Scientist: The target is an ArsR family transcriptional regulator from Natronomonas: MPDETELTEGDAGEPRWDEGALDAVSSPDALFRALANRTRRRVLGYLLEREDATFEELIDILTGWVASEGVVVGPDERRQLEIRLYHHHLPLLADSGLVAYDREEMEIRLETVPDAVADLIRFSTRIEQPPESE

The starting binder is a nanobody: QVQLVESGGGLVQPGGSLRLSCVDSRSTVRRSINNWYRQAPGKERELVAALLLLGSTDYADSVKGRFTISRDNAKNTVYLQMRDLKPEDTAVYYCNLSIFLSREPDPWGQGTQVTVSS

Co-folded model of the target and the binder:
Amino acid sequence: MPDETELTEGDAGEPRWDEGALDAVSSPDALFRALANRTRRRVLGYLLEREDATFEELIDILTGWVASEGVVVGPDERRQLEIRLYHHHLPLLADSGLVAYDREEMEIRLETVPDAVADLIRFSTRIEQPPESE
Amino acid sequence: QVQLVESGGGLVQPGGSLRLSCVDSRSTVRRSINNWYRQAPGKERELVAALLLLGSTDYADSVKGRFTISRDNAKNTVYLQMRDLKPEDTAVYYCNLSIFLSREPDPWGQGTQVTVSS
């Protein structure tokens, strides 16, 4: 398993849970592990609406979300996000069957997923939405 | 298959400079993170410098301000400019590409020796 911090709950869930509804991810535990990180939820939510994005677009969107929370994103913080997205988050999402890279278009794309998986992504992004007080 | 060839190493006195080159025969440098690693005898291989996909750089603390990573896309070449070299910089230097979302092992060069001694 890649980053155990990303999988910290000590979840011993069964990999055979209702596999027909989550074929694209292979198990509910794998799907929940993919969703157990703020950056990954934001990436998946964006791709669910837009289908695809370049690496730079994802970095721009993610820094925009952090800025909307009142946090200044300097060059060092942006560079760390680039490193984590490139080396950890996107590979984890690809290994989970949720995203692919289209080398011809140079874009990250959401894989075709069962409706149940898409619904879970949608629900998870409601928690990440900016405050409505505006 | 991606093939990487390092060059530019050699023997240099403390305070001297060298520029390492890494030529990529398959033109993948612009679509990957470009890395330089080094390995001194008896030590673990360590990351020295990285040129990230969007152009940012990252350096090991021990080389900040002395080493500069750069890329020439027209020549499919990654450089490591090393200045103010010290005996502790003695190592075999390797270039490596972290190819975006590749299931294949990342390609490595065969290494070039840098020796800093009086």

Where do they meet?

Colleague: On a largely helical face of the target, where Phe55, Ile59, Ile83, Tyr86 and Leu90 offer hydrophobic surface among charged residues such as Arg79, Glu82, Arg103 and Glu104. The binder brings Ile33 from CDR1, leucines 52 to 54 from CDR2, and Phe100 and Leu101 from CDR3. Numbering is sequential along each chain, with no antibody scheme. All structures and binding outcomes here are computed predictions, not measurements. Each variant is compared with the parent, the best design so far.

Scientist: What does Ser98Met do in CDR3?

Colleague: It is predicted to weaken binding. The serine's backbone hydrogen bonds to target Tyr86, while the methionine variant has no reliable placement. Its extra bulk may fit poorly, but there are no new contacts to judge by.

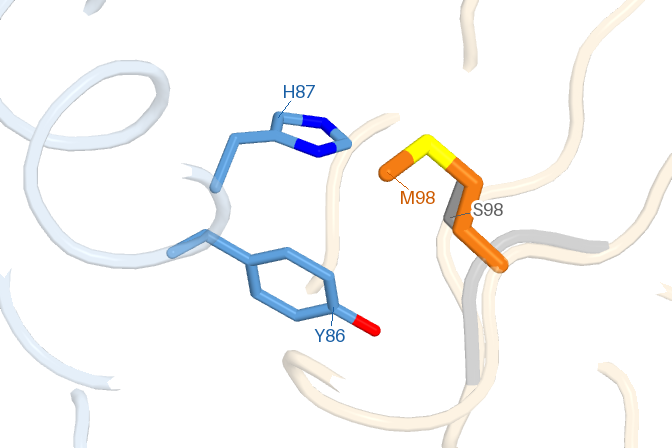
Ser98Met laid onto the parent's pose near target Tyr86 and His87, with the old side chain gray, the new one orange and target residues blue. Only one of the repeated predictions is pictured each time, with dashes for its possible hydrogen bonds; some don't hold up in repeat predictions, and the text doesn't count them.

Scientist: And Leu54Asn, in CDR2?

Colleague: That comes out far behind in the prediction. The leucine nestles against target Phe55, Glu56, Ile59 and Glu82, and with asparagine the binder's position becomes uncertain. Asparagine is similar in size but polar, so it probably cannot replace the hydrophobic packing.

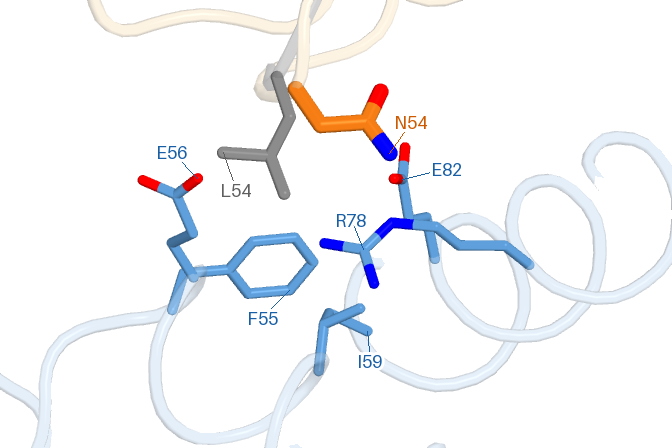
Leu54Asn laid onto the parent's pose, with target Phe55, Glu56, Ile59 and Glu82.

Scientist: What about Phe100Ile in CDR3?

Colleague: Binding is predicted to weaken sharply. The phenylalanine lies among target Phe55, Tyr86, Leu90, Tyr101 and Ile108, and its backbone hydrogen bonds to Tyr86 and Arg103. No dependable arrangement emerges with isoleucine. Though still hydrophobic, a smaller, branched side chain presumably cannot span this pocket as a flat ring does.

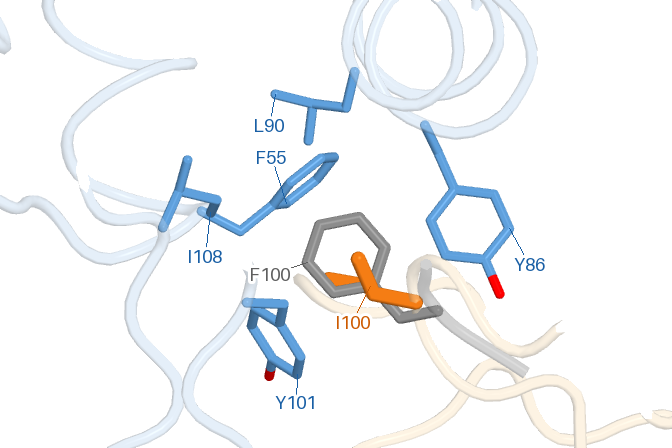
Phe100Ile among target Phe55, Tyr86, Leu90, Tyr101 and Ile108.

Scientist: How does Leu54Tyr fare?

Colleague: It comes out behind in the prediction. The leucine's fit against target Phe55 and Ile59 gives way to an uncertain docking. The larger ring with its polar hydroxyl may be the wrong shape for that patch.

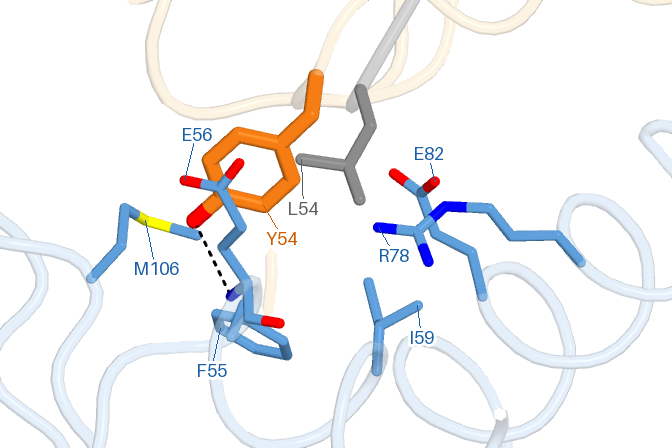
Leu54Tyr with target Phe55, Ile59, Glu82 and Met106.

Scientist: What happens with Val29Gly in CDR1?

Colleague: It is predicted to weaken binding greatly. The valine has no consistent contact with the target, and the variant cannot be placed with confidence, so contacts don't explain this. Glycine adds backbone freedom and might loosen the loop.

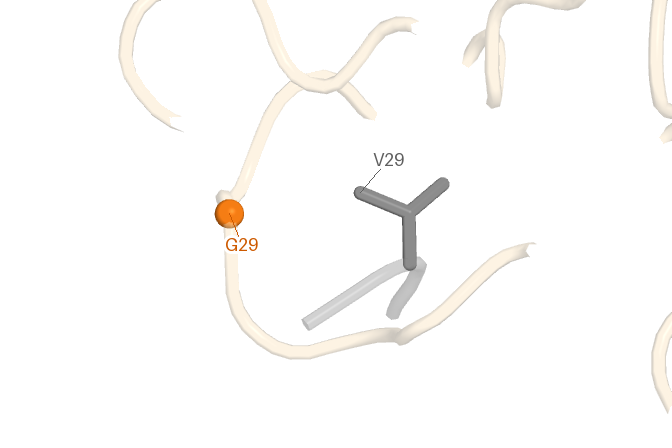
Val29Gly laid onto the parent's pose, with no target residue close enough to draw.

Scientist: And Leu101Met in CDR3?

Colleague: This variant comes out ahead in the prediction and becomes the parent. The leucine touches target Leu90, Pro91 and Tyr101, and methionine keeps Leu90 and Tyr101. Backbone hydrogen bonds from binder positions 100 and 101 to target Arg103 disappear, so the contacts show no obvious gain. Perhaps the flexible, unbranched chain settles more comfortably on this surface.

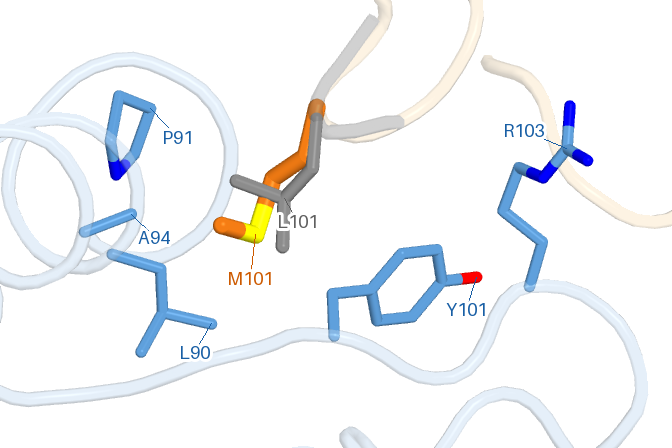
Leu101Met with target Leu90, Pro91, Tyr101 and Arg103.

Scientist: What does Ser98Glu do to that parent?

Colleague: It is predicted to strengthen binding, and is carried forward. The serine's backbone bond to target Tyr86 goes, and glutamate only grazes Tyr86 and His87. Elsewhere, binder Arg31 meets target Glu104, binder Phe100 meets target Arg103, and the backbone of binder Met101 bonds to Tyr86. Meanwhile binder Ile33 loses its Tyr86 bond and His87 contact, and binder Leu53 leaves target Met106. The benefit may come from this wider resettling.

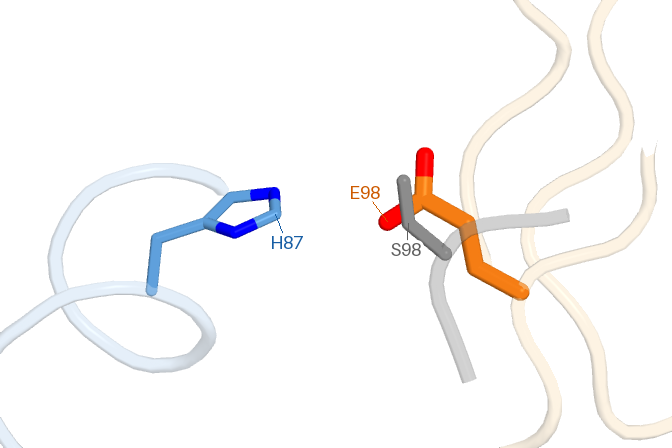
Ser98Glu beside target His87.

Scientist: How about Leu54His?

Colleague: In the prediction it falls far behind. The leucine still rests against target Phe55, Glu56, Ile59 and Glu82, whereas histidine leaves the complex poorly defined. Asparagine, tyrosine and histidine all bring polar groups and different shapes, which suggests that this patch prefers an aliphatic side chain.

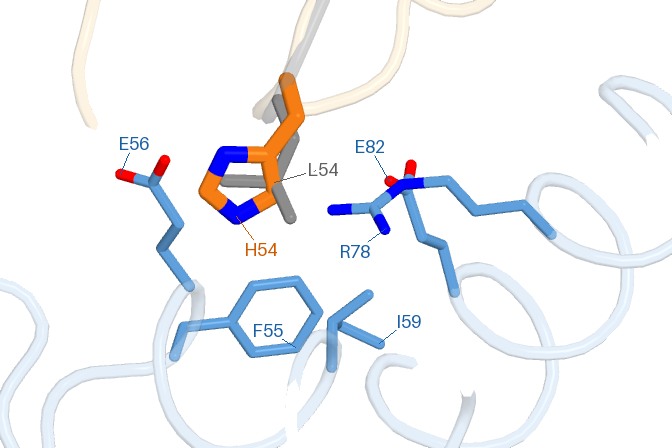
Leu54His with target Phe55, Glu56, Ile59 and Glu82.

Scientist: And Leu52Tyr, in the same loop?

Colleague: That is predicted to weaken binding. Leucine lies against target Arg79, Glu82 and Ile83, and tyrosine keeps Arg79 and Ile83 but loses Glu82. Charged side chains have hydrocarbon stems that can support packing, and leucine may follow them more closely than a rigid ring can.

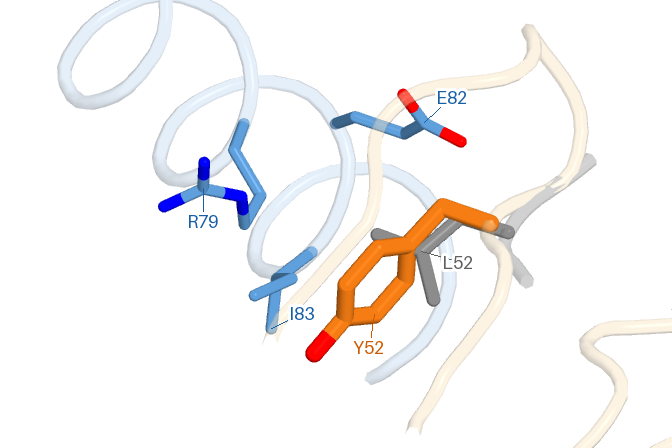
Leu52Tyr with target Arg79, Glu82 and Ile83.

Scientist: What comes of Ser56Arg, also in CDR2?

Colleague: It ends up far behind in the prediction. Serine sits against target Arg79. Arginine keeps that contact and forms a salt bridge with target Glu82, while binder Ile99 gains a backbone bond to target Tyr86. However, the new positive charge also presses close to target Arg78, and repulsion plausibly outweighs the gains.

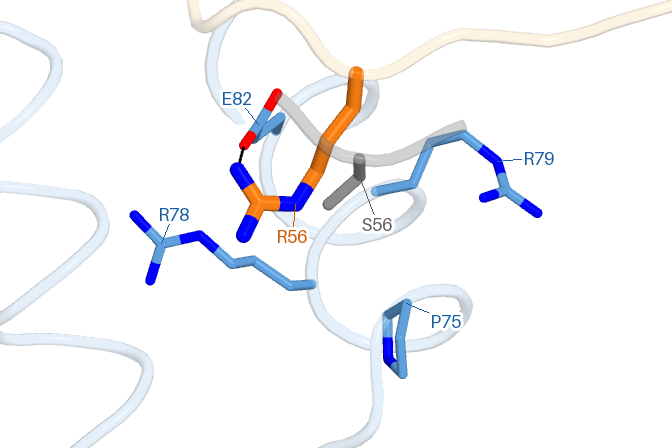
Ser56Arg with target Pro75, Arg78, Arg79 and Glu82.

Scientist: What about Arg31Ser in CDR1?

Colleague: A large weakening of binding is predicted. Arginine touches target Glu104 and Met106 and forms a salt bridge with Glu104, while serine retains only Met106. Other contacts shift too: binder Glu98 gains hydrogen bonds to target Tyr86 and His87, and binder Met101 lets go of Tyr86. The new bonds apparently cannot make up for the lost charge pair.

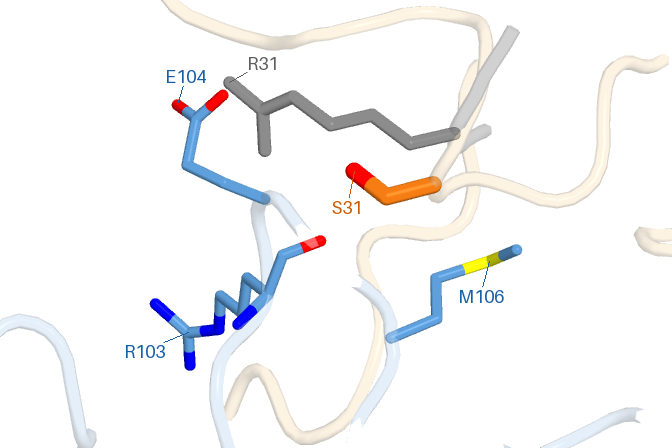
Arg31Ser with target Arg103, Glu104 and Met106.

Scientist: And Thr57Arg in CDR2?

Colleague: Predicted binding is essentially unchanged, so the parent stays. Both threonine and arginine merely brush target Arg79. This side chain probably lies too far out for its charge to matter much.

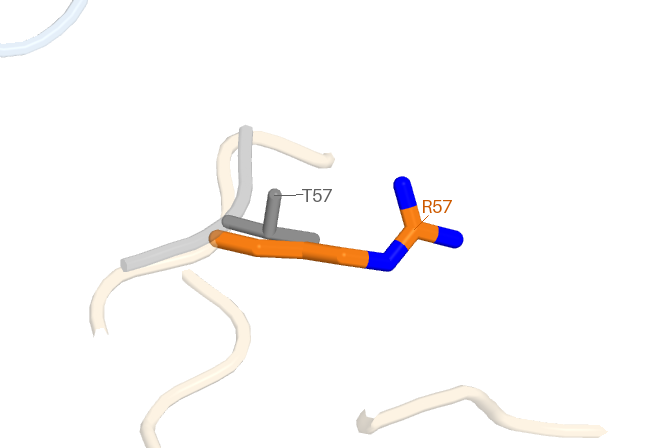
Thr57Arg, with no target residue close enough to draw.

Scientist: How does Leu53Val do?

Colleague: It comes out ahead in the prediction and joins the parent. Leucine contacts target Phe55 and Tyr86. Valine keeps Tyr86, trades Phe55 for target Met106, and makes a backbone hydrogen bond to target Glu82. The backbones of binder Glu98 and Phe100 now bond to Tyr86 as binder Met101 releases it, and binder Ile33 regains target His87. The shorter side chain may let the loops seat better together.

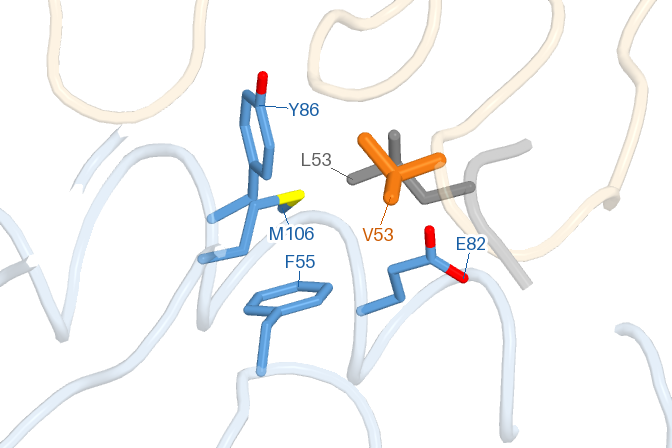
Leu53Val with target Phe55, Glu82, Tyr86 and Met106.

Scientist: What does Arg31Thr do from there?

Colleague: It is predicted to weaken binding. Arginine now lies along target Arg103, Glu104 and Met106, pairing with Glu104. Threonine keeps Met106 and adds a backbone bond to target Tyr86, but the salt bridge goes, as does the one from binder Arg30 to Glu104. Binder Leu54 also loses its backbone bond to target Glu82. Again, a long, positive side chain seems to suit this spot.

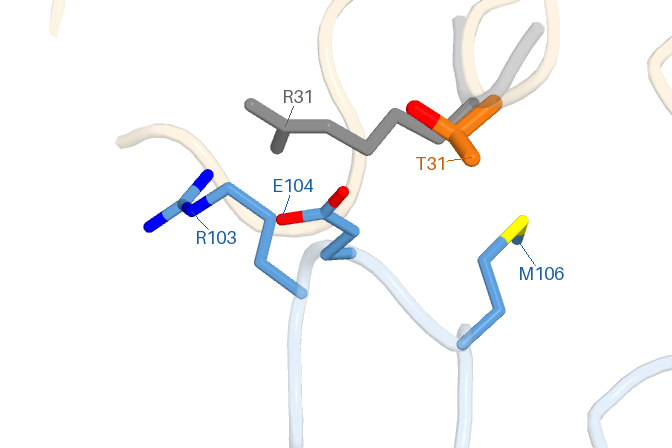
Arg31Thr with target Arg103, Glu104 and Met106.

Scientist: And Ile33Phe, further along CDR1?

Colleague: It comes out about level in the prediction and is not kept. Isoleucine rests on target Tyr86 and His87, with a backbone bond to Tyr86. Phenylalanine also reaches target Glu82 and Ile83 but lacks that bond, and binder Phe100 loses target Ile108. The gains and losses may cancel.

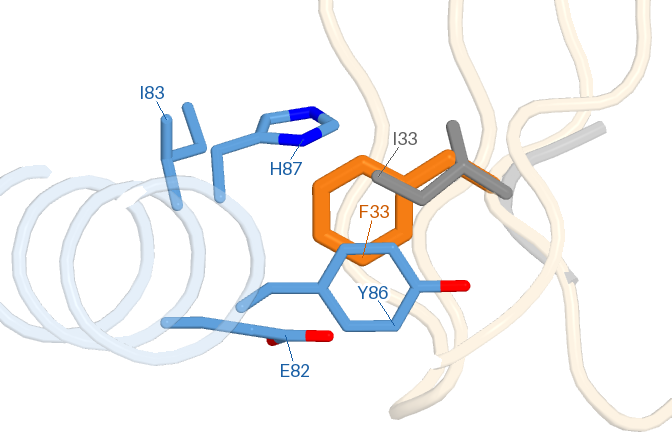
Ile33Phe with target Glu82, Ile83, Tyr86 and His87.

Scientist: What about Ile33Leu?

Colleague: Binding is predicted to weaken greatly. Leucine still touches target Tyr86 and His87, without the backbone bond. Phenylalanine loses that bond at no overall cost, so its loss alone is not an explanation. Possibly leucine lacks the extra packing that compensates, though the contacts hardly account for so large a drop.

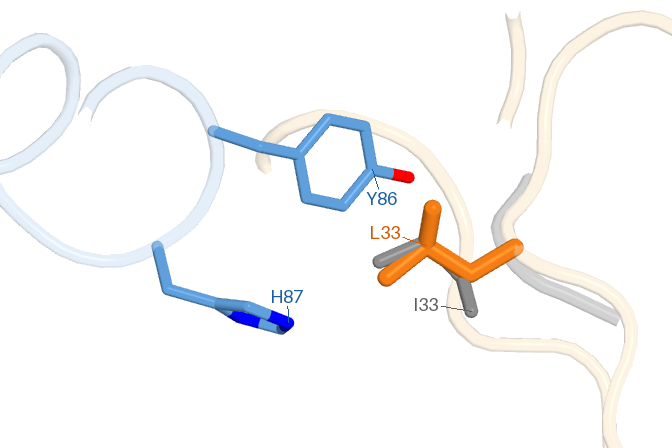
Ile33Leu with target Tyr86 and His87.

Scientist: How does Arg31Asp turn out?

Colleague: Far behind the parent in the prediction. The arginine's salt bridge to target Glu104 is replaced by one from aspartate to target Arg103, plus a hydrogen bond to target Tyr101. Binder Arg30 also loses both its salt bridge and its hydrogen bond to Glu104. The reversed charge finds a partner, but together with serine and threonine it suggests that holding Glu104 matters more.

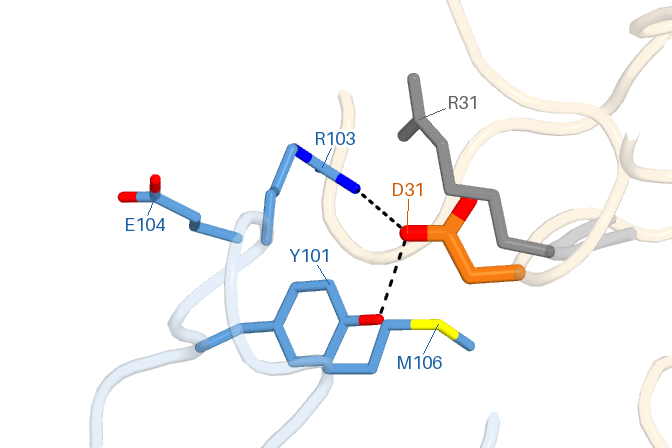
Arg31Asp with target Tyr101, Arg103, Glu104 and Met106.

Scientist: And Ser56Gln?

Colleague: That substitution is predicted to weaken binding. Glutamine gives up the serine's contact with target Arg79 and hydrogen bonds to the backbone of target Pro75. Since glutamine is neutral, repulsion cannot explain both results at this position, and a long side chain may itself be unwelcome.

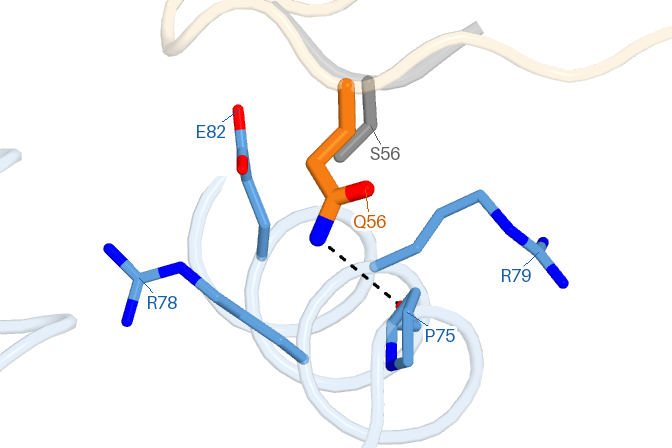
Ser56Gln with target Pro75, Arg78, Arg79 and Glu82.

Scientist: Which design is best overall?

Colleague: The one carrying Leu53Val, Ser98Glu and Leu101Met. It comes out far ahead of the starting binder in the prediction, with moderate confidence in its modelled interface.

Its sequence is: QVQLVESGGGLVQPGGSLRLSCVDSRSTVRRSINNWYRQAPGKERELVAALLVLGSTDYADSVKGRFTISRDNAKNTVYLQMRDLKPEDTAVYYCNLEIFMSREPDPWGQGTQVTVSS

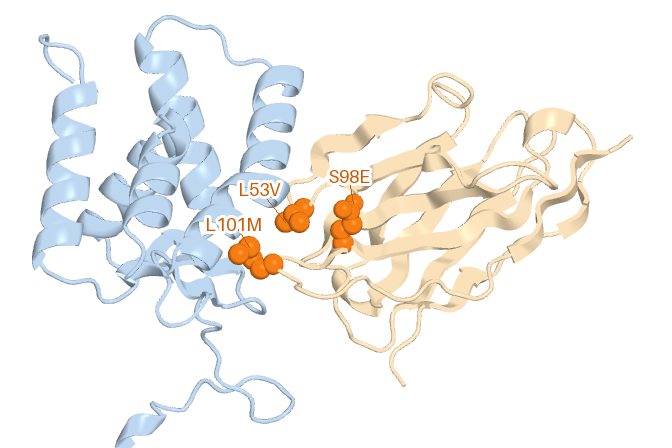
The whole final complex, with the target pale blue, the binder pale orange, and the side chains from Leu53Val, Ser98Glu and Leu101Met as orange spheres.

Scientist: So what does this target want from a binder?

Colleague: The predictions favor a closely fitted hydrophobic center. Binder position 100 wants an aromatic ring against target Phe55, Tyr86, Leu90 and Ile108, and position 54 wants leucine against target Phe55 and Ile59. Around them, the binder does well with leucine at 52, compact valine at 53 and flexible methionine at 101. Target Tyr86 takes backbone hydrogen bonds from binder positions 33, 98 and 100. Isoleucine or phenylalanine serves at 33, and glutamate is favored at 98, probably through indirect effects.

At the rim, the predictions favor matched charges, especially binder Arg31 with target Glu104. Binder Arg30 shares that partner, and the binder's own Arg103 pairs with target Asp95, though no variant tests those two directly.

On the binder, the predictions argue against polar or aromatic replacements at 54, isoleucine at 100, tyrosine at 52, and short or acidic residues at 31. They also disfavor methionine at 98, leucine at 33, glycine at 29, and long side chains at 56, particularly a positive one beside target Arg78.